# Nanobody variants against a bacterial DUF427 domain-containing protein

The target was a bacterial DUF427 domain-containing protein: MKAIWNGVVIAQSDDIVVVEGNHYFPESSLNRDYVTFSNHHTMSALKGQASYYSLLVNGEMNTDAAWYYPDPKPEAEEIKGRVAFWKGVKIEP

The starting nanobody, numbered sequentially along its chain, was: QLQLVESGGGLVQAGGSMRLSCAASRNIRFTTVGWHRQAPGKQRELVAKIFRGVTSYADSVKGRFTISRDNTKNTVYLQMNSLKVEDTAVYYCAAIISGSPYDYWGQGTQVTVSS

Predicted structure:
């Protein structure tokens, strides 16, 4: 599976966990050249506190386009630290 | 867009039973759905949740409440037995869907347990 934005592979792995139709990539599969810090957080009553990364590709920013749960609720342990994508990031085999 | 509509609330005597429904506007087969409640002056708390048939419950409702899902009707149920006055609250359903990190919430249904 590949996560692609603005013509670039942001993450690639065969080790994917799919929960609620969201593809969760290993954090180690991220290409850090295209990932930037975000101090954005949201709270899920079902999964815990989400943290975010922004993507920066060829000078274009996709703010908060990736999320992860560094310390999820126990029922979501299988996705701990894994990264999912939205905001126009394409998921392809 | 996911829309959630709760129904089945009302007035019930202590020791009684009530069934809540959460109808979803689209397929919820791969969705985590939870029931939450908020009593007057208290914070909203998770009561029960279900994902792919795996359930969990708050300690205060274990053995009395059962969450279930009918995928053919896109509906999640909360069966509440042996109701107590302290179960009085507005009950909300919430879900997570593909392509979003956010919880989606219904508008709530009132449950009032009289002694």
């Amino acid at each position: 599976m590949k996560a692609i934005w603005n013509g670039v592979v942001i993450a690639q792995s065969d080790d994917i966990v799919v929960v609620e139709g969201n593809h969760y990539f290993p954090e180690s599969s991220l290409n850090r050249d295209y990932v930037t810090f975000s101090n954005h957080h949201t709270m899920s009553a079902l999964k815990g506190q989400a943290s975010y990364y922004s993507l920066l590709v060829n000078g274009e920013m996709n703010t908060d386009a990736a999320w992860y749960y560094p310390d999820p609720k126990p029922e979501a342990e299988e996705i701990k630290g894994r990264v999912a994508f939205w905001k126009g990031v394409k998921i392809e085999p | 867009q996911l829309q959630l509509v709760e129904s089945g609330g009302g007035l019930v005597q202590a020791g009684g039973s009530m069934r809540l429904s959460c109808a979803a506007s689209r397929n919820i087969r791969f969705t985590t759905v939870g029931w939450h409640r908020q009593a007057p002056g208290k914070q909203r708390e998770l009561v029960a949740k279900i994902f792919r048939g795996v359930t969990s419950y708050a300690d205060s409702v274990k053995g009395r409440f059962t969450i279930s899902r009918d995928n053919t009707k896109n509906t999640v149920y909360l069966q509440m037995n042996s109701l107590k006055v302290e179960d009085t609250a507005v009950y909300y359903c919430a879900a997570i869907i593909s392509g979003s990190p956010y919880d989606y919430w219904g508008q709530g249904t009132q449950v009032t347990v009289s002694s």

All structures and binding effects described here were predicted by computation, not measured in a laboratory.

Trial 1. G99H/P101G made the modelled interaction much weaker. In the binder's CDR3 loop, the Gly99 backbone had hydrogen-bonded to target Asn22, while Pro101 lay against the target's aromatic Tyr52, Trp67 and Trp86. The variant could not be placed reliably, and either mutation may have been responsible.

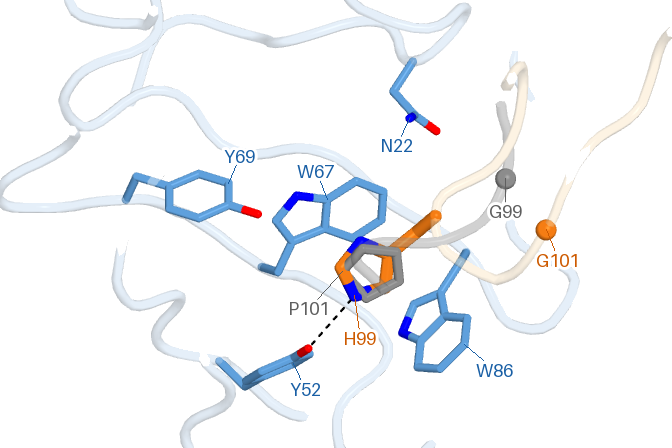
G99H/P101G near target Asn22, Tyr52, Trp67 and Trp86, with old side chains in gray, new ones in orange and target residues in blue. The close-ups each come from a single predicted structure, whose polar contacts are dashed; the text goes by what most predictions agree on, which may be fewer bonds.

Trial 2. I97M left the modelled interaction essentially unchanged and was not kept. Both side chains at this CDR3 position only grazed target Glu20 and Asn22, so the hydrophobic swap apparently offered nothing new.

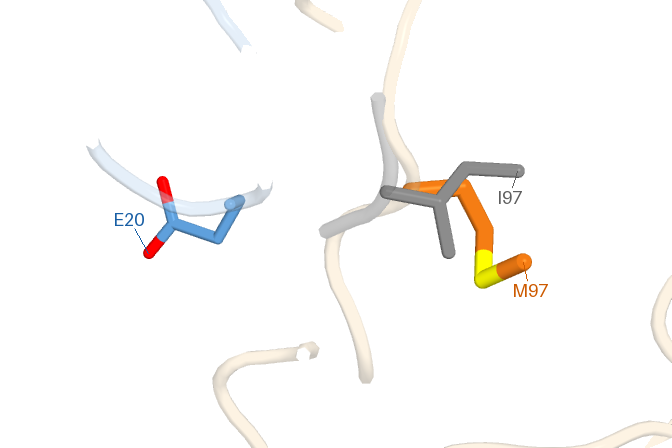
I97M beside target Glu20.

Trial 3. With S100L, the modelled interaction became far weaker. Ser100 in CDR3 had only brushed target Asn22, Trp67 and Trp86, yet leucine left the binding geometry uncertain. Even a lightly contacting position may need a small or polar residue.

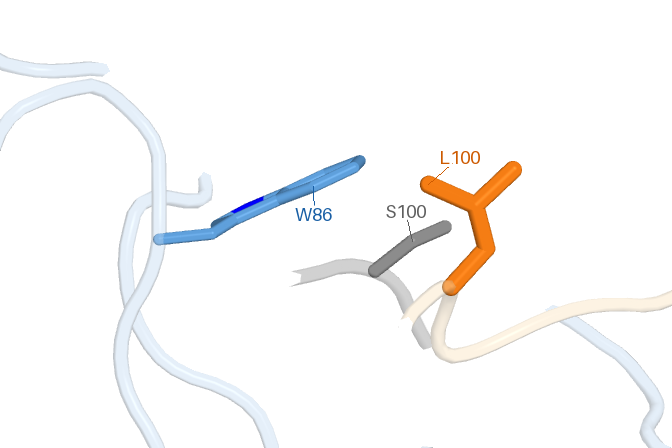
S100L beside target Trp86.

Trial 4. K49I weakened the modelled interaction. Lys49 in CDR2 had rested against target Leu46 and formed a salt bridge with target Glu75. Isoleucine cannot pair with that charge, a plausible cause, although the variant gave no dependable structure to inspect.

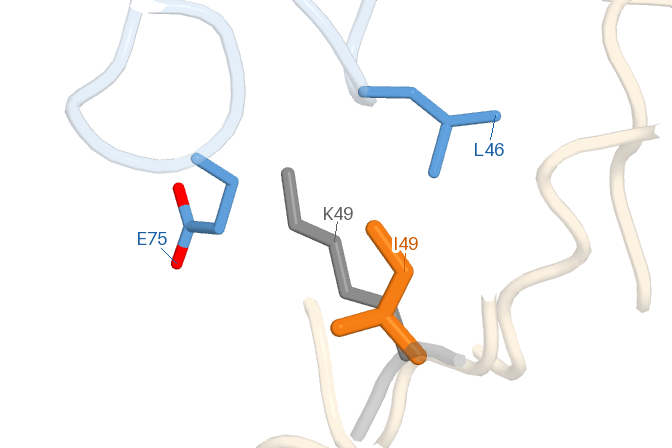
K49I with target Leu46 and Glu75.

Trial 5. F30L/I96K strengthened the modelled interaction, and this variant became the parent sequence. In CDR3, Lys96 lay against target Glu20, Leu46 and Lys47, as isoleucine had. In CDR1, position 30 stayed peripheral and Thr32 lost its packing against Glu20. A positive charge near that acidic residue may have helped, but neither mutation was tested alone.

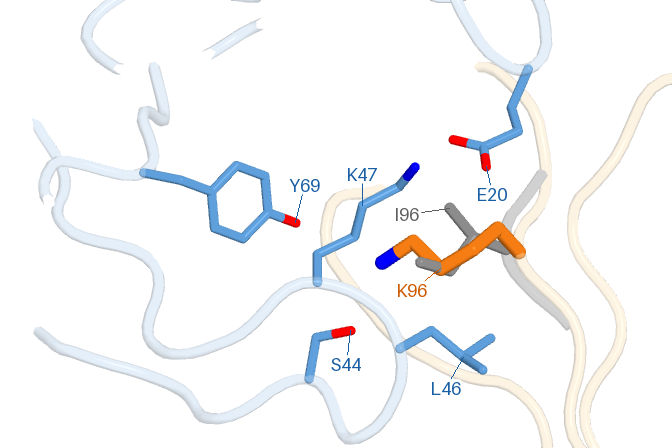
I96K among target Glu20, Leu46 and Lys47.

Trial 6. T31S made the modelled interaction stronger and joined the parent sequence. Serine had less contact with target Glu20 than threonine, while its CDR1 neighbors Leu30 and Thr32 now packed against that residue. Removing a methyl group perhaps let the loop settle, outweighing the loss of two contacts with target Leu46: a hydrogen bond from binder Lys49 and packing by binder Asp103.

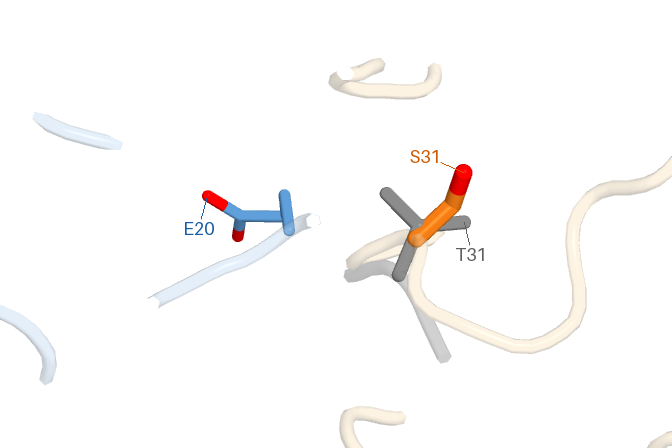
T31S next to target Glu20.

Trial 7. The modelled interaction was much weaker with S100M. Methionine packed against target Trp86, which serine had only skimmed, and binder Asp103 gained contact with target Leu46. These added contacts do not explain the result, though it echoed that of leucine at the same position.

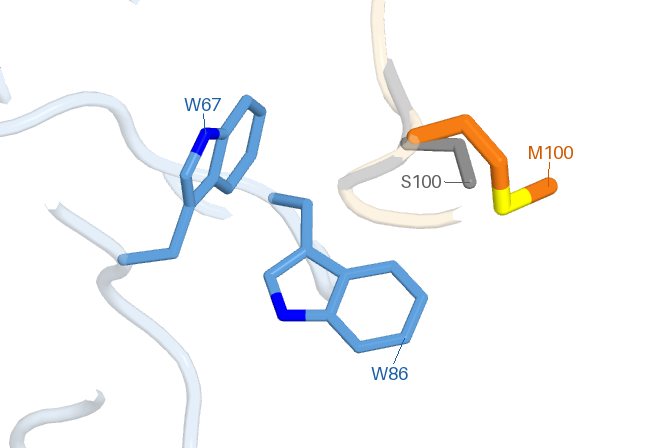
S100M with target Trp67 and Trp86.

Trial 8. L30W/F51I gave a weaker modelled interaction. Binder Leu30 had lain against target Glu20, and Phe51 in CDR2 against target Val19 and Glu20. Both replacements made only glancing contact, so lost packing at either position could account for the decline.

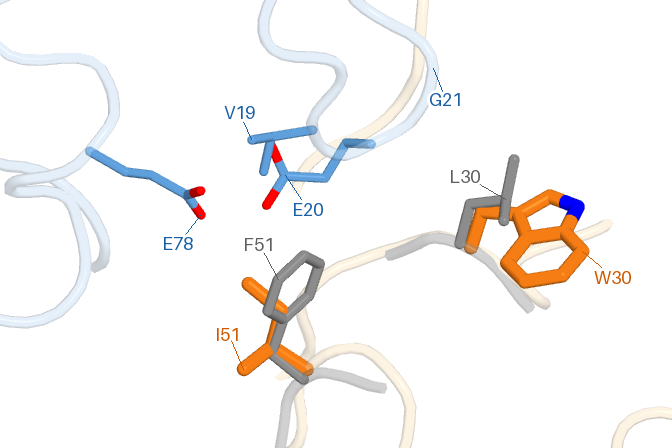
L30W/F51I around target Val19, Glu20 and Gly21.

Trial 9. S100I sharply weakened the modelled interaction. Serine's light contacts with target Asn22, Trp67 and Trp86 gave way to an uncertain binding arrangement. Leucine, methionine and isoleucine differ in branching, so their shared bulk and hydrophobicity seemed the likelier problem.

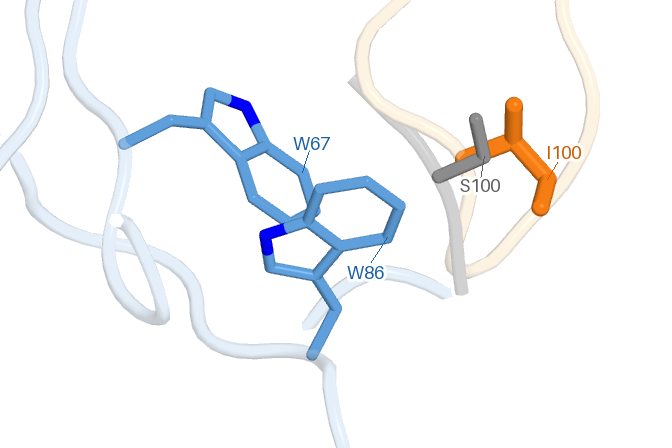
S100I near target Trp67 and Trp86.

Trial 10. After A94P, the modelled interaction got weaker. At the base of CDR3, alanine and proline both scarcely reached target Leu46, so the contacts offer no explanation. Proline restricts the backbone and lacks an amide hydrogen, which may have disturbed the loop's footing.

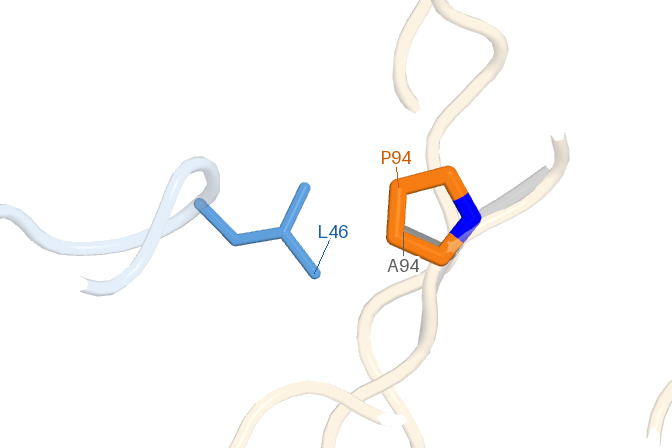
A94P beside target Leu46.

Trial 11. L30I/T32E left the modelled interaction far weaker. Both original CDR1 residues had contacted target Glu20, with Thr32 hydrogen-bonding to it and also touching target Leu46. No reliable complex emerged. Repulsion between the new glutamate and Glu20 is plausible, but its effect cannot be separated from that of L30I.

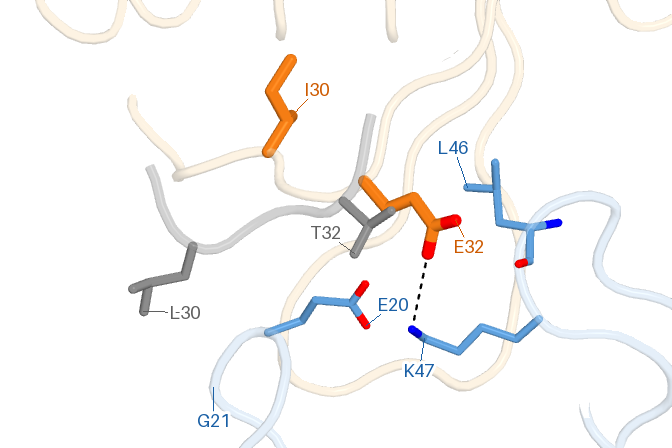
L30I/T32E with target Glu20, Gly21, Leu46 and Lys47.

Trial 12. K49N made the modelled interaction weaker. The shorter, neutral asparagine lost the salt bridge to target Glu75 and hardly reached target Leu46. Since polar and hydrophobic replacements had both fallen short, lysine's charge and length probably mattered.

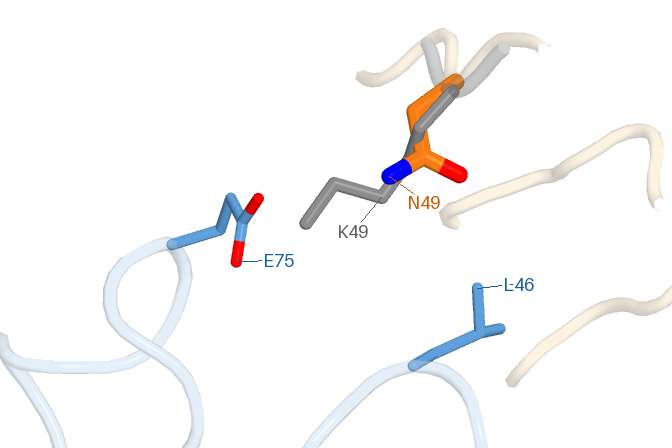
K49N near target Leu46 and Glu75.

Trial 13. G99L greatly weakened the modelled interaction. Glycine's backbone hydrogen bond to target Asn22 disappeared, and leucine only grazed target Trp67 and Trp86. Binder Ser98 also lost its hydrogen bond to target Gly21, and binder Leu30 and Thr32 their packing against target Glu20. The loop may need a shape that glycine adopts more easily than leucine or histidine.

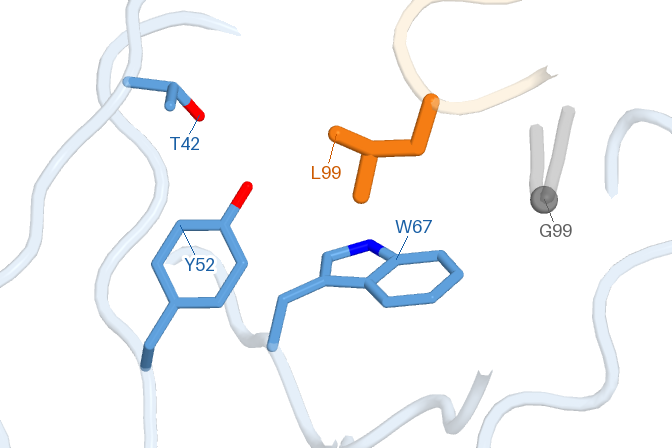
G99L near target Thr42, Tyr52 and Trp67, with the old binder overlaid on the new pose.

Trial 14. A much weaker modelled interaction followed I97T. In the parent sequence, the Ile97 backbone hydrogen-bonded to target Asn22, whereas the variant had no well-defined placement. Because methionine had been tolerated earlier, a sizeable hydrophobic side chain here may support the shape of CDR3.

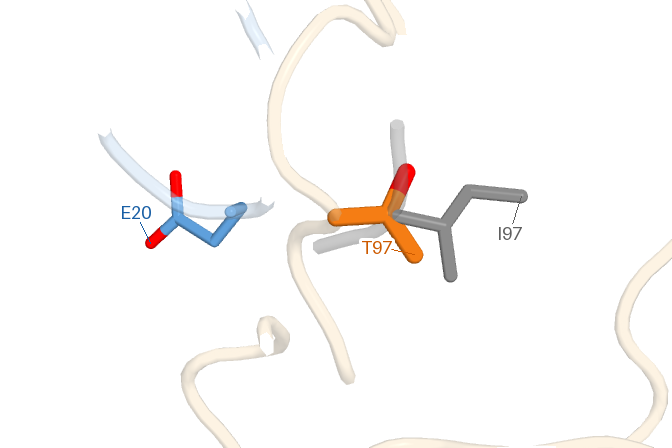
I97T near target Glu20, with the variant overlaid on the earlier design's pose.

Trial 15. With I97N/S100L, the modelled interaction became much weaker. Neither Ile97's backbone bond to target Asn22 nor Ser100's light contacts could be traced in the uncertain complex. S100L had been damaging alone, so any further cost of asparagine remained unknown.

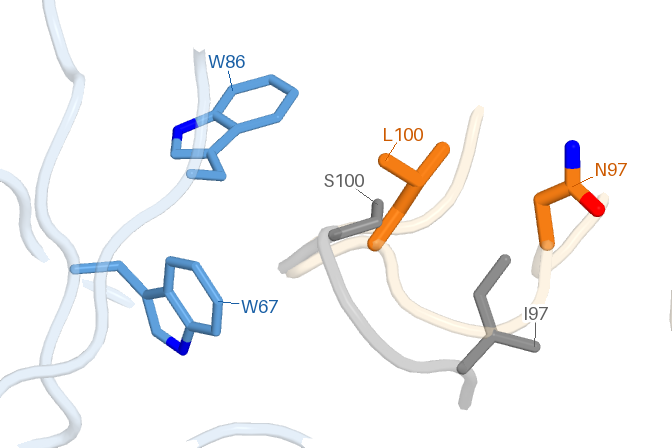
I97N/S100L with target Trp67 and Trp86.

Trial 16. T32E/S98R weakened the modelled interaction severely. Binder Thr32 had hydrogen-bonded to target Glu20, and Ser98 in CDR3 to the backbones of target Glu20 and Gly21. The variant could not be positioned with confidence. Charge repulsion from glutamate, crowding from arginine or both could have disrupted this network.

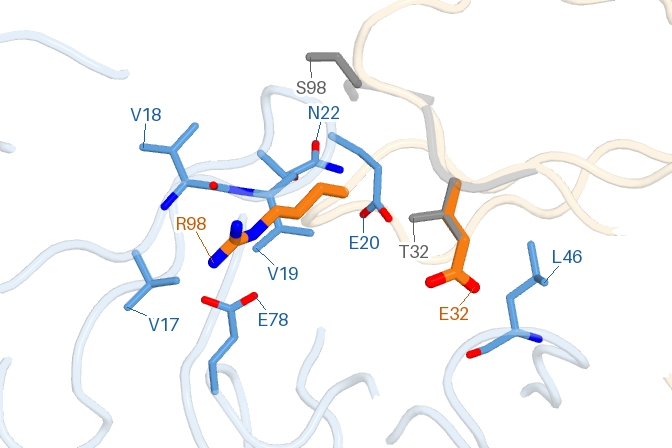
T32E/S98R near target Val19, Glu20, Asn22 and Leu46, with the variant overlaid on the earlier design's pose.

Trial 17. T32Y produced a far weaker modelled interaction. Tyrosine packed against target Glu20, Leu46 and Lys47 and hydrogen-bonded to the Leu46 backbone, but threonine's bond to Glu20 was gone. Binder Leu30, His36 and Lys49 also lost packing against target Glu20, Ala45 and Leu46, respectively. The large ring seemed to gain its contacts at its neighbors' expense.

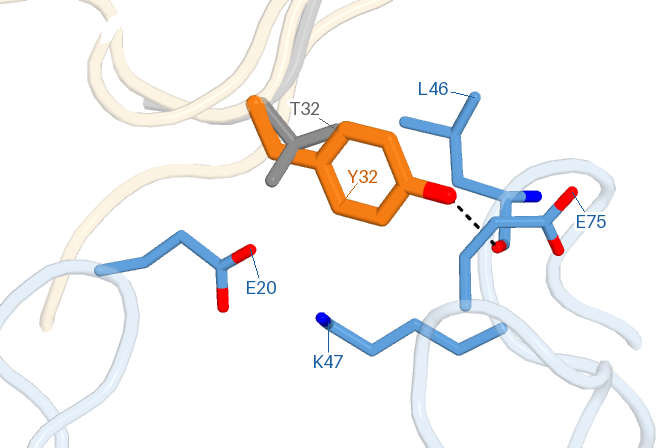
T32Y among target Glu20, Leu46, Lys47 and Glu75.

Trial 18. A94M strengthened the modelled interaction and was kept. Methionine packed against target Leu46, which alanine had barely reached, and the binder's own framework Leu46 joined it there. Binder Ser100 gained packing against target Trp86. Better burial of the target leucine probably outweighed the packing lost by binder Leu30 against target Glu20 and by binder Lys49 against target Leu46 and Glu75.

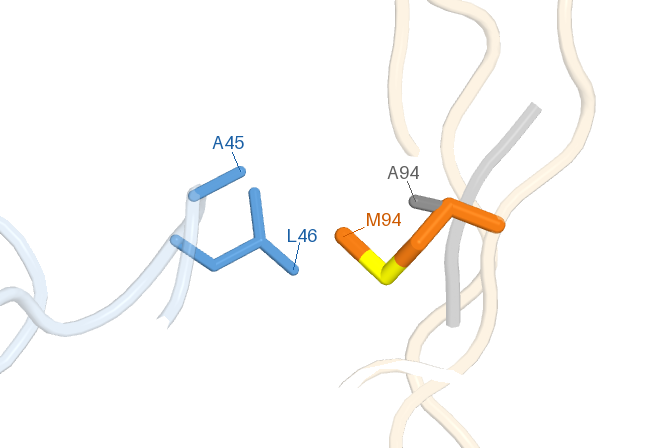
A94M beside target Ala45 and Leu46.

The best design carried F30L/T31S/A94M/I96K, and its modelled interaction was much stronger than that of the starting nanobody. Its sequence was: QLQLVESGGGLVQAGGSMRLSCAASRNIRLSTVGWHRQAPGKQRELVAKIFRGVTSYADSVKGRFTISRDNTKNTVYLQMNSLKVEDTAVYYCMAKISGSPYDYWGQGTQVTVSS

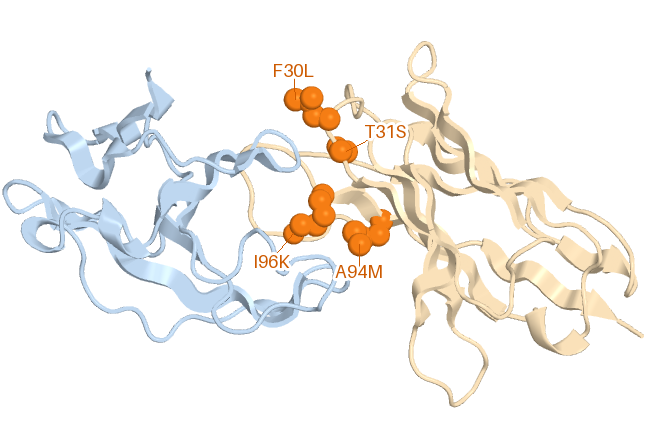
The final complex, with the target in pale blue, the binder in pale orange and side chains that differ from the start as orange spheres.

For this target, the predictions favor an interface carried mainly by CDR3. Binder Ile97, Ser98 and Gly99 used their backbones to hydrogen-bond with the target stretch from Glu20 to Asn22, while Pro101 met target Tyr52, Trp67 and Trp86, with binder Ser100 and Tyr102 also against Trp86. The preferred pattern is a hydrophobic residue at 97, glycine at 99 and a small serine at 100. Ser98 and Pro101 look worth keeping, although neither was changed alone.

Around target Glu20, the predictions favor a compact hydrogen-bond donor at binder position 32 and serine over threonine at 31. Binder Phe51 and Lys96 also packed there, though both positions were tested only in pairs. Target Leu46 appears to suit a long, flexible hydrophobic partner at binder position 94. Nearby, binder Asp103 hydrogen-bonded to target Ser44 and Ala45, and framework His36 and Trp105 covered Ala45, contacts from positions that were never varied. Lysine was preferred at binder position 49, although its packing receded in the final design.

The predictions argue against bulk at binder positions 32, 99 and 100, proline at 94, a small polar residue at 97 and probably a negative charge facing target Glu20. They favor added packing where it leaves the hydrogen bonds around Glu20 and Asn22 intact, but extra contact alone did not guarantee a stronger modelled interaction.